# Nanobody substitutions against a Rhodococcus tRNA methyltransferase

The target is tRNA (guanine-N1)-methyltransferase from Rhodococcus.

Target sequence: MDIPPLHEDLPTVRAWVQESTVWTARRGGRLVGAVRGTADGTAWQIGRLMVAPDLAGNGLGRRLLQHVEQNAPEHTTSFELFTGSKSVRNIRLYTRAGYSQLPPDPSHIPGVVYLSKPNAINSD

Starting nanobody, numbered sequentially along the chain: QLQLVESGGGLVQAGGSMRLSCAASGTVRYLTVGWHRQAPGKQRELVAKIRFEYTNYDDSVKGRFTISRDNTKNTVYLQMNSLKVEDTAVYYCAAIIGLEPPEEYWGQGTQVTVSS

In silico complex, binder last:
Amino acid sequence: MDIPPLHEDLPTVRAWVQESTVWTARRGGRLVGAVRGTADGTAWQIGRLMVAPDLAGNGLGRRLLQHVEQNAPEHTTSFELFTGSKSVRNIRLYTRAGYSQLPPDPSHIPGVVYLSKPNAINSD
Amino acid sequence: QLQLVESGGGLVQAGGSMRLSCAASGTVRYLTVGWHRQAPGKQRELVAKIRFEYTNYDDSVKGRFTISRDNTKNTVYLQMNSLKVEDTAVYYCAAIIGLEPPEEYWGQGTQVTVSS
């Protein structure tokens, strides 16, 4: 399945790996962004979000995040992700997209921040 | 900082069964966890891996081994049935945390010996 390009001049090509679906964005043949979604029960696990440094700040990360959310399985009730506790830019991106940090949990791995957002199924 | 401790290894006769456990010091829910093995004189090889509901097996163990996860105990299991002498190896638990960049952690290993 071809993923619509997040840039006006290139198509995005969906790549499936055994345990997840990866969406990419390309500009002039160059990979400029990627994101991964994986189903875990009714949760949609989002990860490996990356944006080329020269396109940082132009909204590509937000668009990739929106795209992977829109392509979640129909039964999805929550979007979930995690990032390094020092990844301030990633945490800010997720927070602005409506994600909240999960409550502290003794089983959480030190140095990792866990975030979630409920799926607004009724508004899709 | 993530600790992995394997247990359950030992001596077993060919055709027998054994279950290995990999206890983690933190949640395994979001991790890719795999069992690897290294026989004497051979390279370490991936045997099975699990991430969320998805599992993958080396062809040599399909149908005989089952990897599973218990998120409430932060433990990953390898159920090994119909064991063969060639399954003799040190078995290692490894976990990958999908951060940027990914972080990889290994246990110390547990010996499995299959006698004929």

None of these binders has been made or assayed, so all structures and effects on binding are computed.

## Phenylalanine, glycine and lysine in place of Tyr30, Leu31 and Arg51

These substitutions in the binder's CDR1 and CDR2 loops are predicted to be very harmful. In the starting design, which serves as the baseline, Tyr30 rests against target Gln45, Phe82 and Tyr114, Leu31 meets target Ile109, and Arg51 hydrogen-bonds to target Thr38. The candidate cannot be placed reliably. Glycine removes a hydrophobic side chain and may loosen CDR1, but its effect is not isolated.

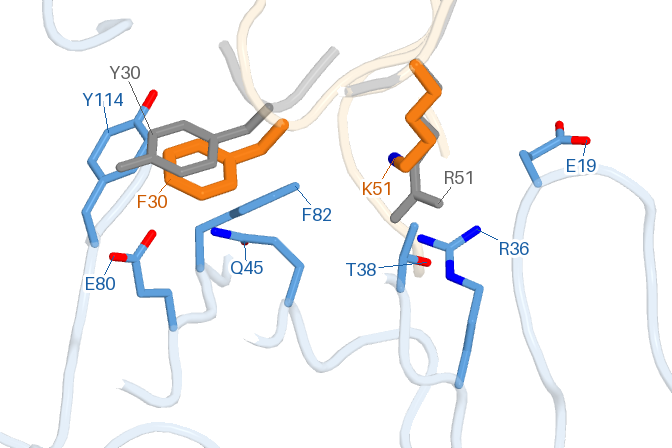
Phe30 and Lys51 (orange) replace Tyr30 and Arg51 (gray), overlaid on the baseline pose near target Thr38, Gln45 and Phe82 (blue). Each close-up shows one of several predicted models, with close polar atoms joined by dashes; some don't hold up in repeat predictions, and the text doesn't count them.

## Serine, histidine and aspartate in place of Arg51, Phe52 and Pro102

Together these changes are predicted to be harmless, though no improvement, and the baseline stands. Ser51 gives up target Thr38, while His52 keeps target Thr38 and Gln45 but loses Asp40. In CDR3, Asp102 forms a salt bridge with target Arg48, which proline only grazes, and binder Tyr30 gains a hydrogen bond to target Glu80. Gains and losses may cancel.

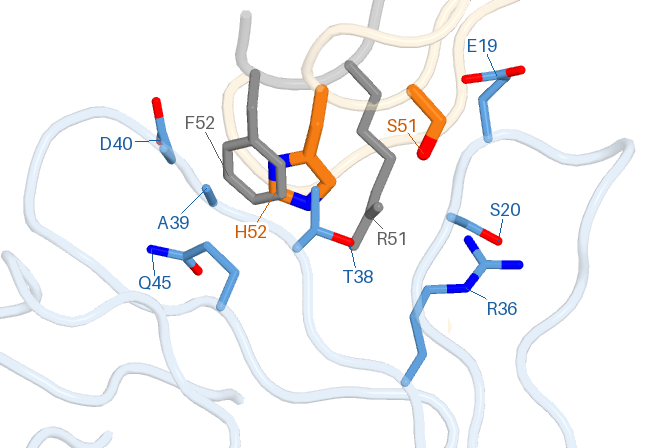
Ser51 and His52 replace Arg51 and Phe52 near target Arg36, Thr38, Asp40 and Gln45.

## Tyrosine in place of Phe52

With tyrosine at this CDR2 position, the nanobody is predicted to bind much more weakly. Phe52 lies against target Thr38, Asp40 and Gln45, whereas the candidate has no dependable pose. Tyrosine adds only a hydroxyl, which suggests that the ring tip has little room for a polar group in this baseline.

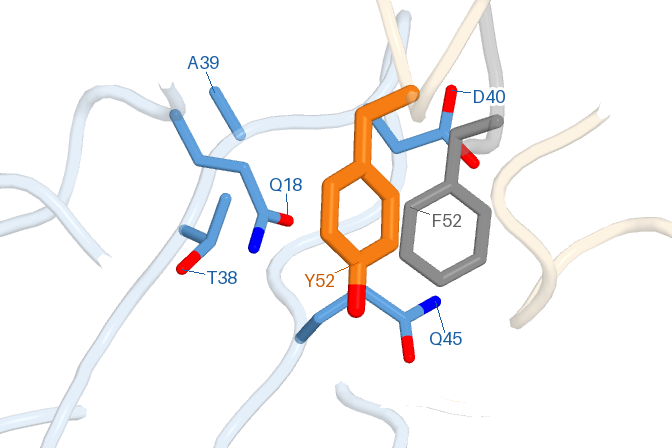
Tyr52 replaces Phe52 beside target Thr38, Asp40 and Gln45.

## Glutamine in place of Gly98

This CDR3 substitution is expected to help, and the candidate becomes the baseline. Like glycine, Gln98 only brushes target Arg48 and Phe82, although it also reaches Arg36. Nearby, binder Glu100 gains hydrogen bonds to target Ser87 and the Gly84 backbone, while binder Thr27 loses target Tyr114. The benefit may be indirect, since replacing a flexible glycine can steady a loop.

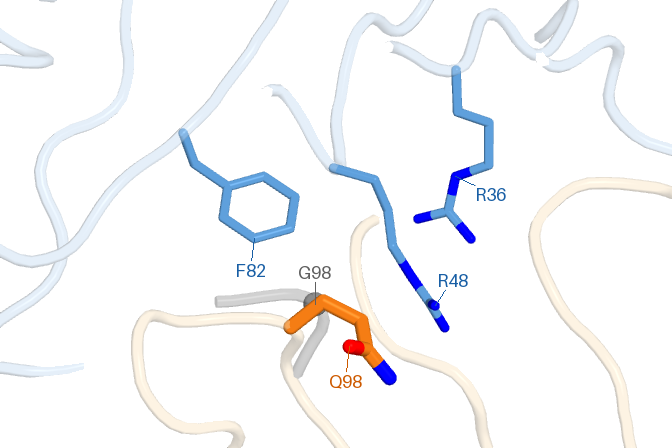
Gln98 replaces Gly98 near target Arg36, Arg48 and Phe82.

## Leucine in place of Ile97

The calculation is indifferent to leucine at this CDR3 position, so isoleucine stays. Ile97 contacts target Phe82 and Val112; leucine keeps the former and trades the latter for target Ile109. Binder Leu31 loses that same Ile109, and binder Glu100 loses its bond to target Gly84. Hydrophobic contact appears to be redistributed without net gain.

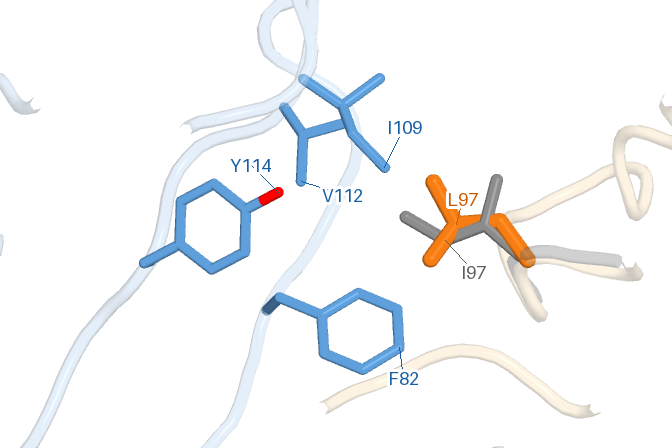
Leu97 replaces Ile97 among target Phe82, Ile109 and Val112.

## Serine in place of Arg51

On its own, Ser51 is predicted to be harmless but offers no advantage, and it is not kept. Arg51 hydrogen-bonds to target Ser20 and Thr38, yet sits close to the positive charge of target Arg36. Serine makes no lasting contact, so relief from repulsion may offset the lost bonds.

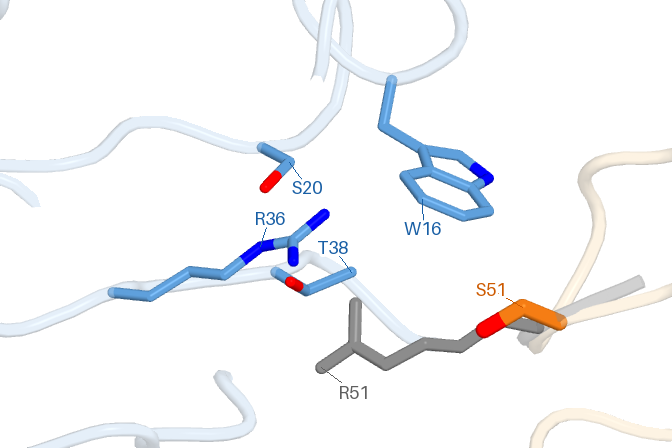
Ser51 replaces Arg51 near target Ser20, Arg36 and Thr38.

## Glutamate in place of Phe52

Glutamate here is strongly disfavored by the calculation. The ring that covers target Thr38, Asp40 and Gln45 is gone, and no convincing complex emerges. Likely causes are the lost aromatic surface and a negative charge placed beside target Asp40.

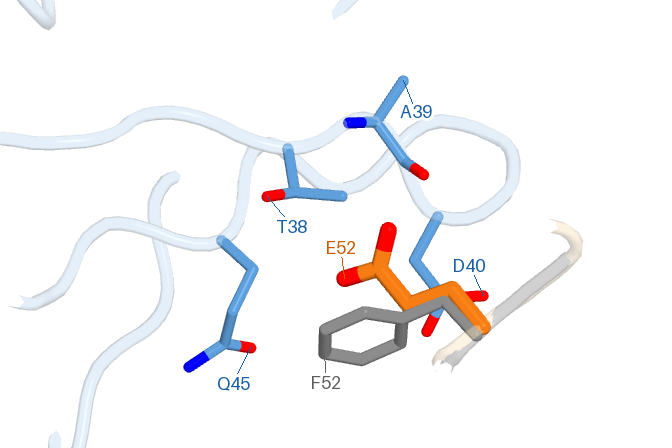
Glu52 replaces Phe52, overlaid on the baseline pose beside target Thr38, Asp40 and Gln45.

## Alanine, valine and tyrosine in place of Gly26, Phe52 and Leu99

This combination, with a substitution in each CDR, is expected to hurt badly. In the baseline, Gly26 skims target Ser107, Phe52 covers the patch around target Asp40, and Leu99 nestles against target Phe82, Thr83 and Val112. Valine may be too short and tyrosine too bulky, but the pose is uncertain and neither can be singled out.

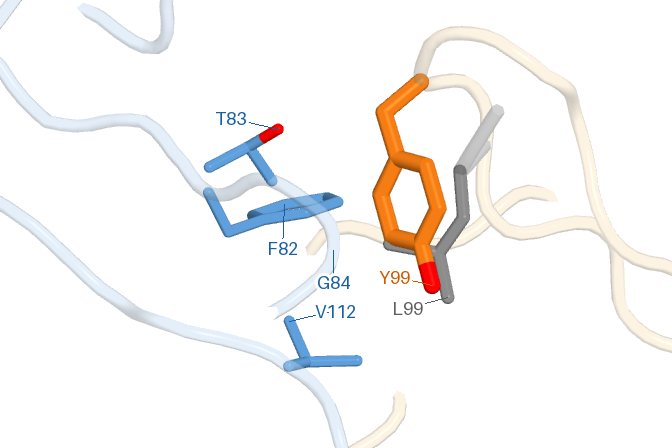
Tyr99 replaces Leu99 near target Phe82, Thr83 and Val112.

## Histidine, leucine and methionine in place of Phe52, Ile97 and Gln98

Much weaker binding is predicted for this candidate. His52 hydrogen-bonds to target Asp40 but leaves Thr38 and Gln45, Leu97 retains target Phe82 and Val112, and Met98 leans on target Arg48. The nanobody shifts, separating its Leu31 from target Ile109 and its Tyr54 from target Thr38. Because His52 and Leu97 each appear in earlier neutral candidates, the cost may come from methionine or from the combination.

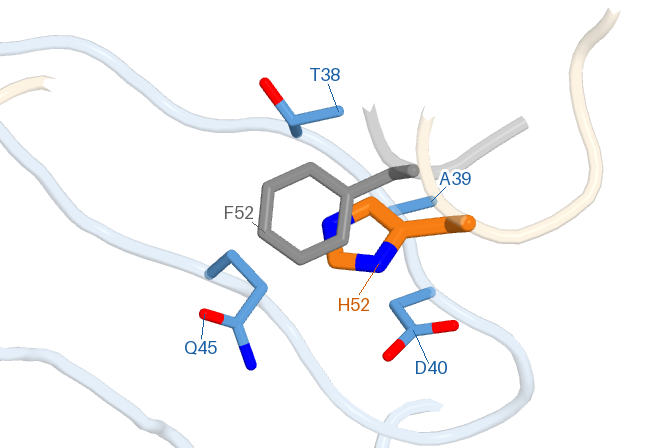
His52 replaces Phe52 near target Thr38, Asp40 and Gln45.

## Leucine, tyrosine and glutamine in place of Gly26, Arg51 and Leu99

The calculation heavily disfavors this set and yields no trustworthy pose. Polar glutamine is plausibly a poor substitute for leucine against target Phe82 and Val112. Added bulk near target Ser107, or a rigid ring where Arg51 bonds to target Ser20 and Thr38, could also contribute.

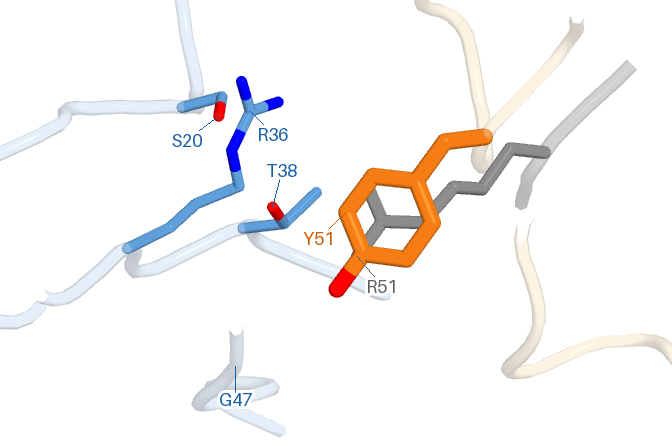
Tyr51 replaces Arg51 near target Ser20, Arg36 and Thr38.

## Serine in place of Glu100

Shortening this CDR3 side chain to serine is predicted to be harmful. Glu100 hydrogen-bonds to target Thr83, Ser87 and the Gly84 backbone, while Ser100 has no stable partner. Serine can form such bonds but is probably too short to reach.

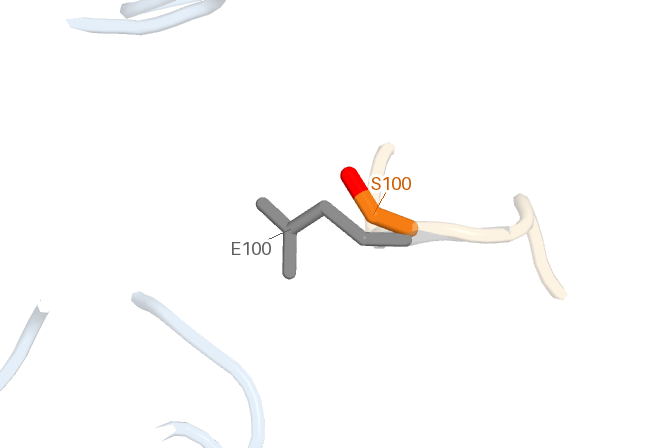
Ser100 replaces Glu100, with the baseline binder overlaid on the new pose and no target residue close enough to draw.

## Leucine, histidine and tyrosine in place of Gly34, Arg51 and Phe52

This candidate is predicted to bind more tightly, and all three substitutions enter the baseline. Leu34, in CDR1, makes no persistent target contact, just as glycine makes none. His51 lightly touches target Trp16, Glu19 and Thr38, and the like-charge pairing with target Arg36 disappears. Tyr52 preserves the ring's contacts and adds a hydrogen bond to target Gln45, while binder Glu53 gains one to the backbone of target Gly41.

Tyr52 alone is strongly disfavored in the starting design, so its effect seems to depend on context. A smaller neighbor at position 51 may make room for it, but Leu34 or the inherited Gln98 could matter too.

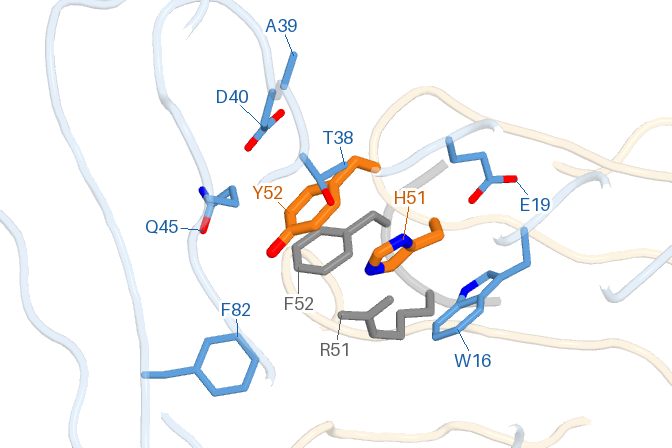
His51 and Tyr52 replace Arg51 and Phe52 near target Glu19, Thr38, Asp40 and Gln45.

## Phenylalanine in place of Leu99

Phenylalanine at this CDR3 position is expected to hurt severely. It keeps leucine's contacts with target Phe82, Thr83 and Val112 and adds Gly84. However, binder Glu100 exchanges its hydrogen bonds to target Thr83 and Ser87 for a salt bridge with target Arg48, and binder Ile97 moves from target Val112 to Ile109. The larger ring seems to fit only by displacing its neighbors.

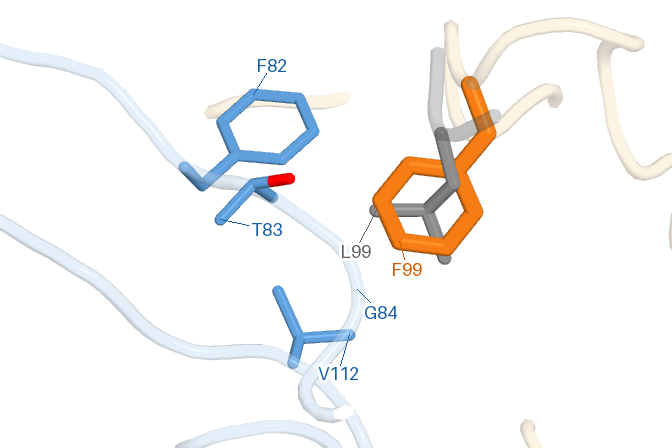
Phe99 replaces Leu99 against target Phe82, Thr83, Gly84 and Val112.

## Tryptophan in place of Gln98 and Leu99, and tyrosine in place of Glu100

This aromatic stretch in CDR3 is predicted to be highly harmful. It replaces the side chains that hydrogen-bond to target Arg48 (Gln98) and to target Thr83 and Ser87 (Glu100), along with the leucine between them. The complex cannot be modelled with confidence, so crowding is only a plausible explanation.

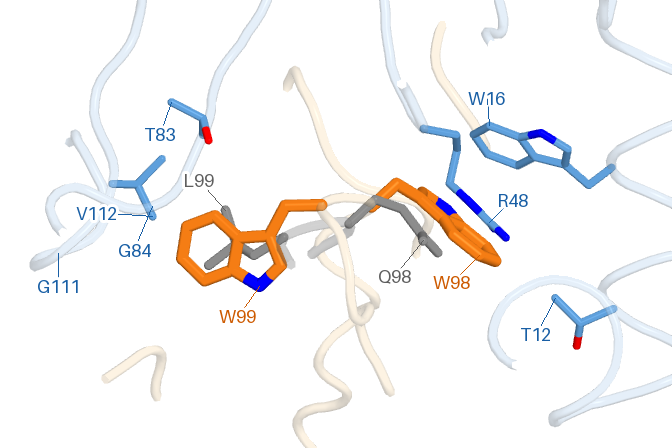
Trp98 and Trp99 replace Gln98 and Leu99 near target Trp16, Arg48, Thr83 and Val112.

## Tyrosine, asparagine and tyrosine in place of Lys49, Tyr54 and Leu99

These substitutions are predicted to weaken binding greatly, and they leave the pose unresolved. In the baseline's CDR2, Lys49 lies against target Trp16, and Tyr54 against target Glu19 and Thr38. Disturbing either could be costly, although the result also matches every other replacement of binder Leu99.

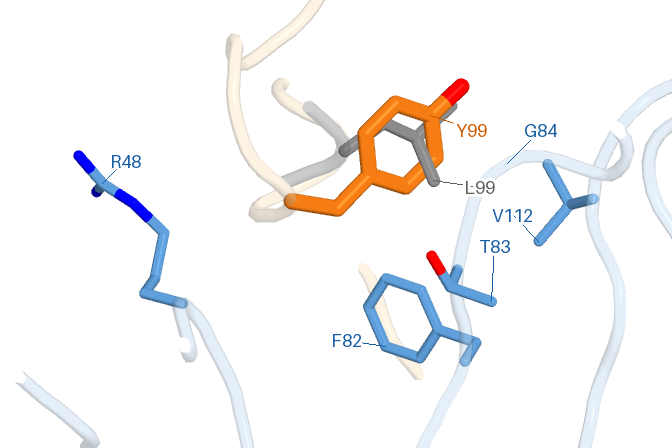
Tyr99 replaces Leu99 near target Arg48, Phe82 and Val112.

## Serine in place of Thr27

Serine at this CDR1 position is expected to hurt. Both residues touch target Ser107 and form a backbone-to-backbone hydrogen bond with it, so the local contacts do not explain the result. Farther away, binder Lys49 loses target Trp16. Threonine's branched side chain may help hold the loop's shape.

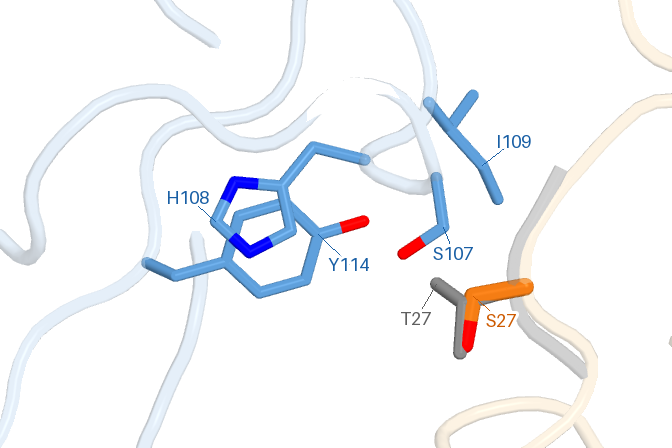
Ser27 replaces Thr27 beside target Ser107, His108 and Ile109.

## Isoleucine in place of Thr27

Isoleucine is predicted to be neutral, and threonine remains. Ile27 retains the backbone bond to target Ser107 and also touches His108, while binder His51 gains a hydrogen bond to target Glu19. Taken with the serine result, this suggests that branching near the backbone matters more here than a hydroxyl.

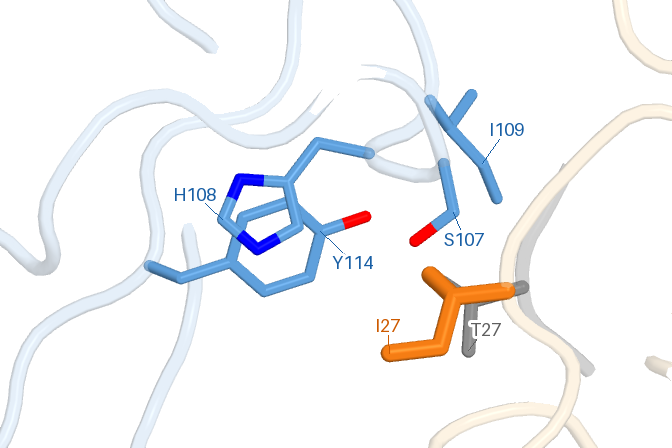
Ile27 replaces Thr27 beside target Ser107, His108 and Ile109.

## Valine in place of Thr32

Valine at this CDR1 position is favored by the calculation and is kept. Threonine grazes target Trp16, and valine is only marginally in contact with target Val17. Elsewhere, binder His51 gains packing and a hydrogen bond with target Glu19, and binder Tyr54 bonds to the backbone of target Ala39. Meanwhile, binder Glu53 loses target Gly41, and binder Ile97 loses target Phe82 and Val112. Exchanging a hydroxyl for a methyl may help indirectly by resettling the adjacent loops.

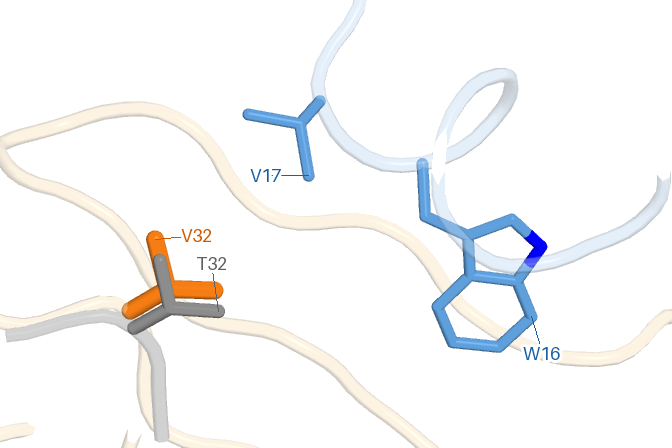
Val32 replaces Thr32 near target Trp16 and Val17.

## The design with Val32, Leu34, His51, Tyr52 and Gln98

This last candidate is the best overall. It has a confidently modelled interface and is predicted to bind far more tightly than the starting nanobody.

Final sequence: QLQLVESGGGLVQAGGSMRLSCAASGTVRYLVVLWHRQAPGKQRELVAKIHYEYTNYDDSVKGRFTISRDNTKNTVYLQMNSLKVEDTAVYYCAAIIQLEPPEEYWGQGTQVTVSS

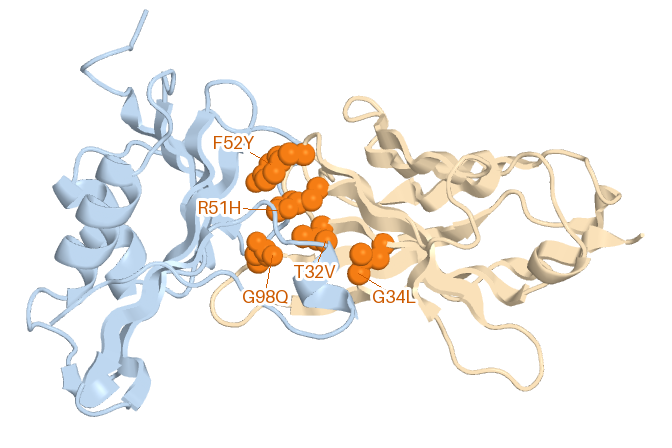
The final complex shows the target in pale blue and the binder in pale orange, with substituted side chains as orange spheres.

## What the predictions favor against this target

In CDR3, the predictions favor leucine at position 99 against target Phe82, Thr83 and Val112. It is best flanked by glutamine at 98, on target Arg48, and glutamate at 100, long enough to bond to target Thr83. Position 97 accepts isoleucine or leucine.

In CDR2, they favor an aromatic ring at 52 over target Thr38, Asp40 and Gln45, with tyrosine favored only in designs that also carry Leu34, His51 and Gln98. Position 51 does not need a positive charge. In CDR1, they favor a branched residue at 27 and valine at 32.

The final model also retains binder Arg29 in salt bridges with target Asp40 and Glu80, binder Tyr30 on target Phe82 and Tyr114, and binder Leu2 and Leu31 on target Ile109. Binder Leu46 and Lys49 meet target Trp16. None of these residues is varied alone.

The predictions argue against aromatic or polar residues at binder position 99, an acid at 52, and serine at 27 or 100.